# A helical minibinder against a proteasome alpha subunit

The target is a eukaryotic alpha-type subunit of the proteasome, the cell's protein-degrading complex. The binder is a 67-residue minibinder that meets it with two helices.

Target sequence: MFRSQYDTDVTTFSPQGRLLQVEYAMEAVKQGSAVVGVRSSTHVVLATLKRSFSDLAWHQRKIVSIDEHIGVAISGIAADARVLTKRMRDECLQHRFVYGSAMPVSRLVNVIADLCQKCTQRVSRRPYGVGMLIAGVDETGPRLFQTCPSGEAYDLIGMALGSRSQSARTYLERHDEEVSSATREELIRHAVAALRETLASTRDLTLTAENCAIGVVGVGSDTRFHLYEYEEVQPLLDACSLESSPLQSASAGGADPPAADPEATDDATMQDAP

Starting binder: MSLEKLIEFLEESIELTFEFLDDIEYYSRTGDTKKLKRAAKYFAKFLEDFEKVFKRKFKEVEEEENS

Co-folded model of the target and the binder:
Amino acid sequence: MFRSQYDTDVTTFSPQGRLLQVEYAMEAVKQGSAVVGVRSSTHVVLATLKRSFSDLAWHQRKIVSIDEHIGVAISGIAADARVLTKRMRDECLQHRFVYGSAMPVSRLVNVIADLCQKCTQRVSRRPYGVGMLIAGVDETGPRLFQTCPSGEAYDLIGMALGSRSQSARTYLERHDEEVSSATREELIRHAVAALRETLASTRDLTLTAENCAIGVVGVGSDTRFHLYEYEEVQPLLDACSLESSPLQSASAGGADPPAADPEATDDATMQDAP
Amino acid sequence: MSLEKLIEFLEESIELTFEFLDDIEYYSRTGDTKKLKRAAKYFAKFLEDFEKVFKRKFKEVEEEENS
């Protein structure tokens, strides 16, 4: 059966049927548009390619603010993601009400992972078809986690989910030391570069302010998760393009009209000097 | 345009509507007026775009059924 219109047929009551439902949920994650998460010693960055719905030229939400200090990037079934993100928001608000303090990131991850695991064990429920990259900051510093439809969760430095995500993961593996030691701006550039790897074979699709979203959280002045989208994300994307000029840190103080020859660069010019 | 395609368009538009409303509800609960105003601004723009596209698609469905 290539496609089933009903995932709740009689076979879902057997161990083989439950295993197939988990596999279908994991496949839904792989079919979603790409999301990337990266963590340094000071920050966590989420980046995504948003999927356009219909003829409206509006895009499905892929990065969601969960609490002041936590955001999540999502791949998979949109309706399931809404259920989980609403639950995450409620858990964080309840924690603040009951304990007077922000929800620790790992505690939130455990709540969600347990919920997803219970769906794999109950006959009357299907797994959530959602993979998540959960980014936040708490007393233990910046944190990045992955949750899976299986109920497994992983504490990570870099990960990508969704369509063509292996290309992004390959980029992150190649640059793992640079990512872990990156400044805020370098980390954003790595997240965008990894995300762009998922588009390398798609000649007509590029990151734009309309289809890209970036979330940033970290220590210091960045303890509030900030979601950049629409007009706010364009300067971040522009900075990543300028960085492709690897030799001319001196252009930080002036206009530099060189041919755009993209080579690896370790430092962007500060053209938007504060 | 078939009635089936109009229904698909409406279903996708409902998903976007819920996403906007979820954020509006959340930022209202947290008192984040800056993000609330931004979400409301984008929702208003979405509704304008939805209205234009829906009217065009619905007219196309009526014309096909009358031919």

The target's site includes a stretch from Ser54 to Arg61, a helical face from Ala78 to Leu93, and an acidic patch around Glu231 and Glu232. All structures and outcomes here are computed predictions, not measurements. Each trial mutates the incumbent, the best design so far, and is ranked against it.

## Helix 1 and the surroundings of target Arg82

Trial 1 changes phenylalanine 18 to leucine and glutamate 19 to glutamine, and ranks higher. Leu18 lies against target Arg82 as the ring did. Gln19 keeps the hydrogen bond to the backbone of target Arg61, which needs no charge, but gives up packing against Gln60 and Arg61. Binder Leu16 gains target Gln60, while binder Asp22 loses its salt bridge to target Arg82. These exchanges do not clearly explain the gain. Both mutations enter the incumbent.

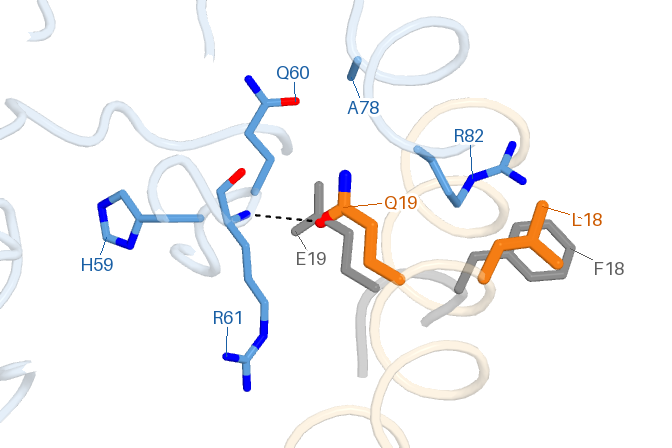
Phenylalanine 18 to leucine and glutamate 19 to glutamine near target Gln60, Arg61 and Arg82, with old side chains gray, new ones orange and target residues blue. Throughout, dashed lines are the polar contacts of just the one model drawn; the text follows the consensus of the predictions, so the two can differ.

Trial 2, phenylalanine 9 to leucine with arginine 29 to lysine, ranks lower. Phe9 spans target Asp55 and Leu56, whereas the smaller leucine reaches only Leu56. Lys29 preserves the salt bridge to target Asp90. Reduced coverage of the target loop is a plausible cost, although the lysine may contribute.

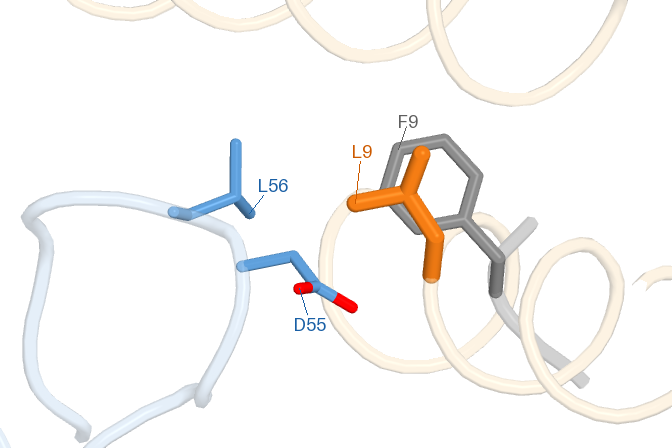
Phenylalanine 9 to leucine, beside target Asp55 and Leu56.

In trial 3, glutamate 15 becomes aspartate and tyrosine 27 becomes histidine, and the design ranks lower. Glu15 rests against target Ala78, Ala79 and Arg82, forming a salt bridge with the arginine. Aspartate has the same charge but apparently too little reach, and only grazes target Gln60 and Ala78. His27 loses the tyrosine's faint contact with target Arg89.

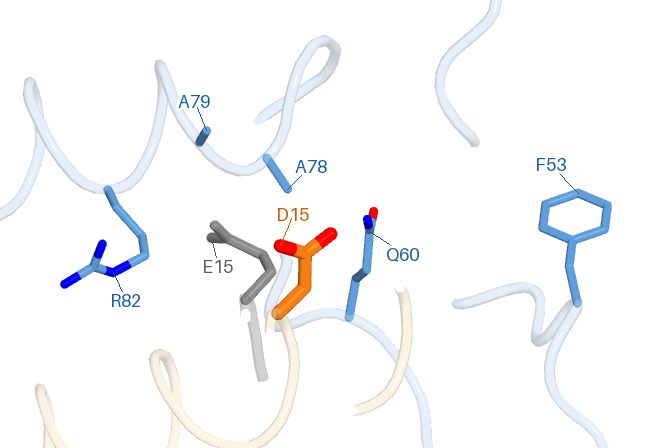
Glutamate 15 to aspartate, with target Phe53, Gln60, Ala78, Ala79 and Arg82.

## Target Trp58 and the helix from Lys86 to Leu93

Mutating arginine 29 to glutamate and lysine 45 to methionine in trial 4 gives a lower rank. Met45 still leans on target Trp58, as the lysine did. Glu29, however, loses the salt bridge to target Asp90 and merely brushes Leu93. Putting an acid where a base paired with Asp90 is the likelier liability. Binder Glu15 also loses its bridge to target Arg82.

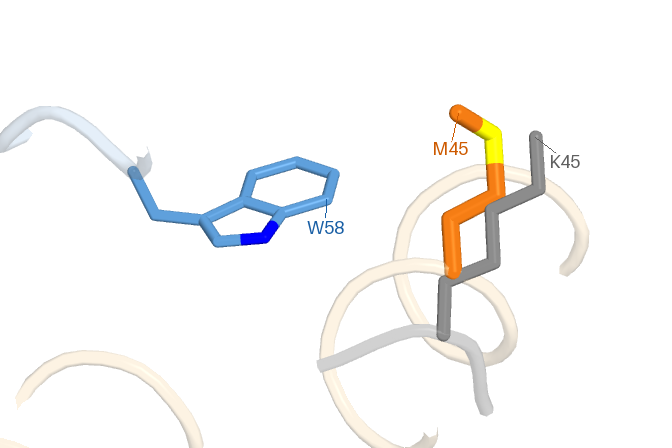
Lysine 45 to methionine, next to target Trp58.

Trial 5 takes aspartate 22 to isoleucine and phenylalanine 46 to isoleucine; it ranks lower. Ile22 still touches target Arg82 but cannot replace the salt bridge to Lys86. On helix 2, Ile46 contacts target His59 where the phenylalanine met Trp58. Binder Gln19 also loses its hydrogen bond to the target backbone. The lost charge pair and the lost aromatic contact could both matter.

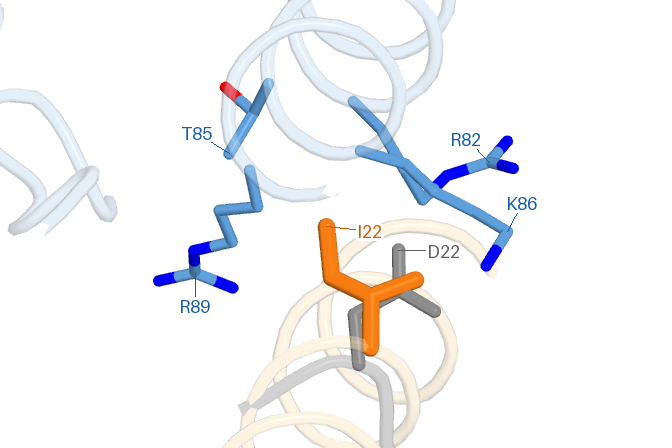
Aspartate 22 to isoleucine, facing target Arg82, Thr85, Lys86 and Arg89.

With phenylalanine 9 to leucine and tyrosine 26 to histidine, trial 6 ranks below the incumbent. Tyr26 lies across target Arg89 and Leu93 and hydrogen-bonds to the backbone of Ile66. The shorter histidine retains only Arg89, suggesting that this spot suits a long ring with a polar tip. Leu9 again misses target Asp55, so the cost cannot be assigned to histidine alone.

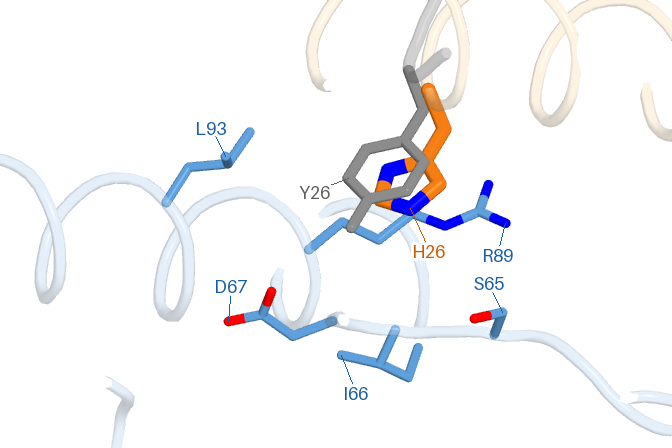
Tyrosine 26 to histidine, among target Ser65, Ile66, Asp67, Arg89 and Leu93.

## Charged contacts along both helices

Trial 7 changes arginine 38 to lysine and lysine 57 to tyrosine, and the rank is about level. Lys38 maintains the salt bridge to target Glu232. Tyr57 stays against target Asp55, with a hydrogen bond replacing the salt bridge. Each new side chain seems an adequate substitute, but neither is carried forward.

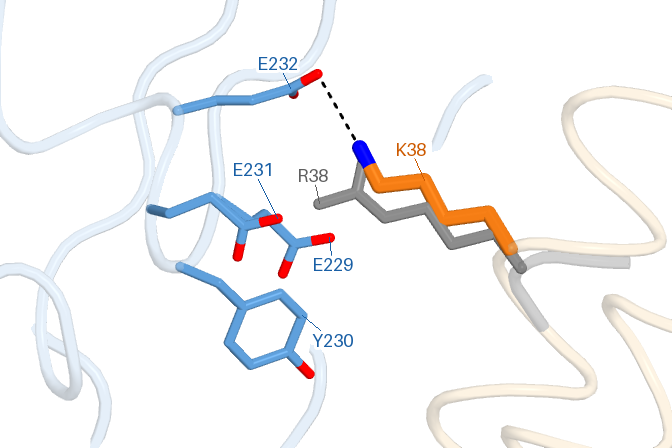
Arginine 38 to lysine, by target residues Glu229 to Glu232.

Glutamate 12 to leucine and aspartate 23 to phenylalanine, in trial 8, rank far lower. The complex is no longer predicted reliably, so the new contacts cannot be read. In the incumbent, Glu12 touches target Phe53, and Asp23 forms salt bridges with target Arg61 and Arg89. A bulky, uncharged ring between those arginines is the stronger suspect, though this trial does not isolate it.

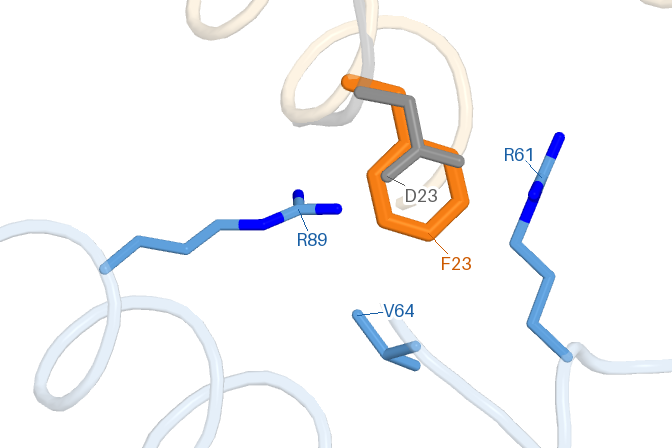
Aspartate 23 to phenylalanine, overlaid on the earlier design's pose, with target Arg61, Val64 and Arg89.

Trial 9 introduces arginine 38 to glutamate and phenylalanine 46 to glutamate, and ranks lower. Glu38 forfeits the bridge to target Glu232 and finds no lasting partner, as expected of an acid facing an acidic patch. Glu46 still touches target Trp58, but a carboxylate is probably a poorer neighbor for that ring than phenylalanine. Binder Asp49 also loses its hydrogen bond to the same tryptophan.

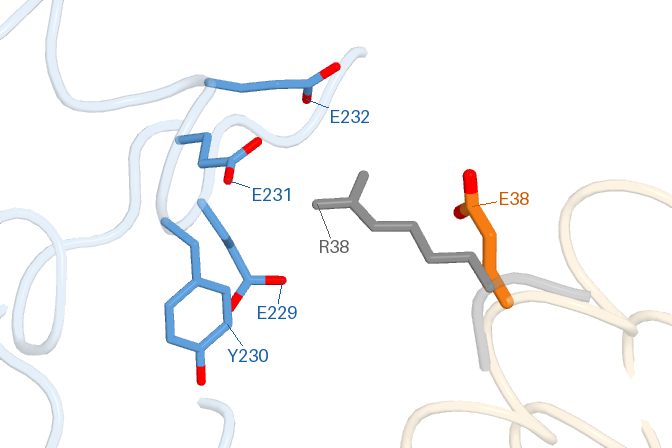
Arginine 38 to glutamate, near target Glu229, Tyr230, Glu231 and Glu232.

For trial 10, arginine 38 goes to lysine and aspartate 49 to histidine, and the design ranks higher. Asp49 offered a hydrogen bond to target Trp58. His49 instead nestles against target Leu56, Trp58 and His59 and hydrogen-bonds to His59, combining a flat ring with polar atoms. Lys38 keeps target Glu232 and adds a hydrogen bond to the backbone of Leu227.

The binder also resettles: its Leu16 gains target Leu56 and His59, while its Glu15 and Gln19 lose their polar links to target Arg82 and Arg61. Lys38 brought no evident gain in trial 7, which points toward His49, but it had a different companion mutation there. Both mutations join the incumbent.

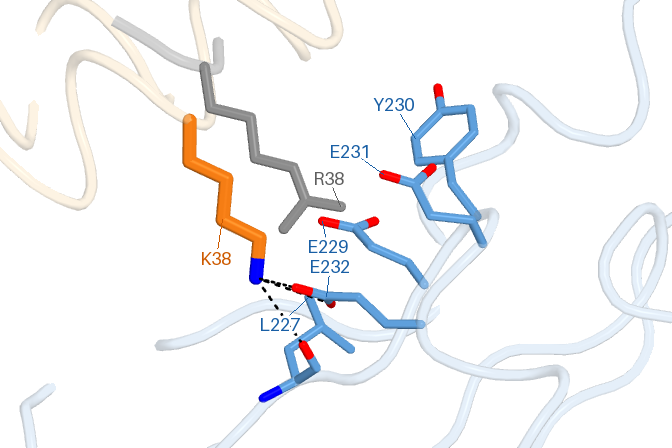
Arginine 38 to lysine, with target Leu227 and Glu229 through Glu232.

## The target's Asp55 to Arg61 stretch and its neighbors

Trial 11 pairs histidine 49 to tyrosine with arginine 56 to tyrosine, and ranks much lower. Tyr49 keeps target Leu56 and Trp58 and hydrogen-bonds to the backbone of Asp55, but loses His59. Binder Tyr56 makes no stable contact where arginine paired with target Asp55. The binder moves, and its Leu16 and Phe20 also part from target His59. The larger ring at 49 and the missing charge at 56 may both contribute.

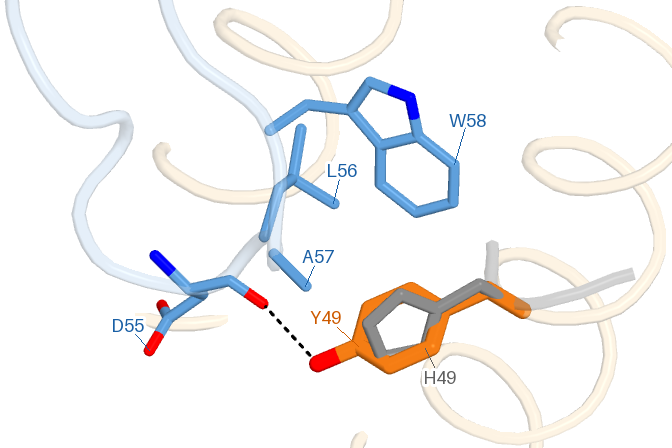
Histidine 49 to tyrosine beside target Asp55, Leu56, Ala57 and Trp58, with the old binder overlaid on the new pose.

A much lower rank follows tyrosine 27 to lysine and lysine 57 to proline in trial 12. Lys27 drops the tyrosine's light contacts with target Ser65 and Arg89, and adds positive charge near a basic surface. Pro57 loses the salt bridge to target Asp55 and, lacking a backbone amide hydrogen, probably distorts helix 2. The binder repositions, pulling its Leu16 off target Leu56 and His59.

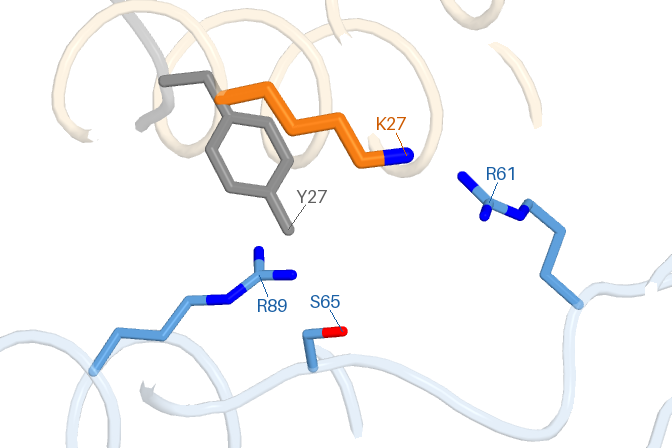
Tyrosine 27 to lysine, near target Arg61, Ser65 and Arg89.

Trial 13, leucine 18 to tyrosine with aspartate 23 to glutamate, ranks about even, and the incumbent stays. Tyr18 lies against target Arg82 as leucine does. Glu23 holds target Arg89 but releases Arg61, while binder Gln19 recovers its hydrogen bond to that arginine's backbone, perhaps compensating.

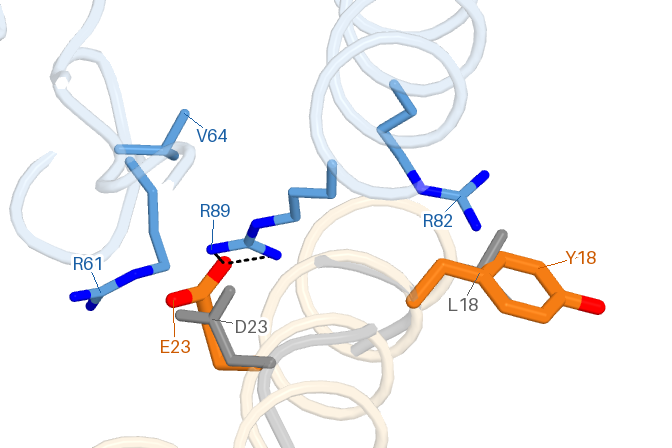
Leucine 18 to tyrosine and aspartate 23 to glutamate, with target Arg61, Val64, Arg82 and Arg89.

In trial 14, leucine 18 to arginine and histidine 49 to tryptophan rank lower. Arg18 still contacts target Arg82 but brings like charges together. Trp49 touches target Asp55, Leu56 and His59, losing Trp58 and the hydrogen bond to His59. Repulsion at one site and excess bulk at the other are both reasonable explanations.

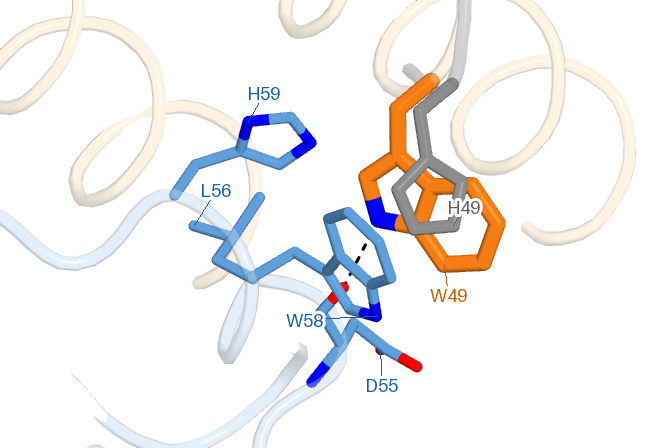
Histidine 49 to tryptophan, amid target Asp55, Leu56, Trp58 and His59.

## What the target wants from a binder

The best design overall comes from trial 10. It carries Leu18, Gln19, Lys38 and His49, ranks higher than the start, and has a confidently predicted interface.

Final binder: MSLEKLIEFLEESIELTLQFLDDIEYYSRTGDTKKLKKAAKYFAKFLEHFEKVFKRKFKEVEEEENS

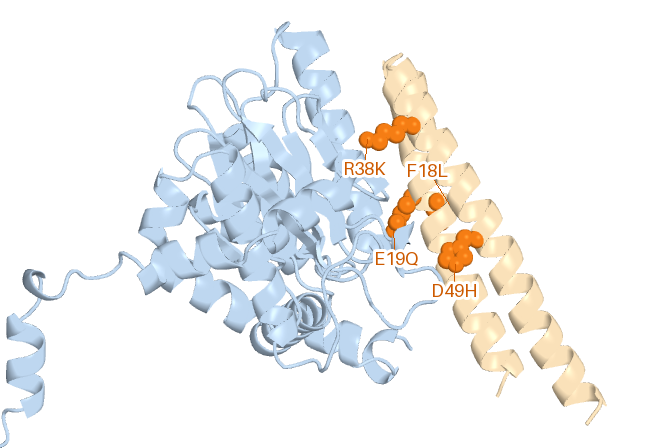
The whole final complex, with the target pale blue, the binder pale orange and side chains that differ from the start as orange spheres.

Because mutations came in pairs, individual preferences remain inferences. On helix 1, the predictions favor acids at binder positions 22 and 23, facing target Arg82, Lys86, Arg61 and Arg89, and a base at 29 for target Asp90. They favor Tyr26 for its packing and backbone hydrogen bond, a long acid at 15, and an uncharged residue at 18, alongside Gln19.

Around target Leu56, Trp58 and His59, the predictions favor a nonpolar surface from binder Phe9, Leu16, Phe20 and Phe46, completed by the compact, polar ring of His49. Bases on helix 2 meet the target's acids: Lys38 pairs with Glu232, Lys41 and Lys45 with Glu231, and Arg56 and Lys57 with Asp55, although tyrosine appears tolerated at 57.

The predictions argue against placing like charges opposite each other, replacing the acids at 22 and 23 with hydrophobic residues, shrinking the aromatics at 9, 26 and 46, enlarging the ring at 49, or putting proline into helix 2.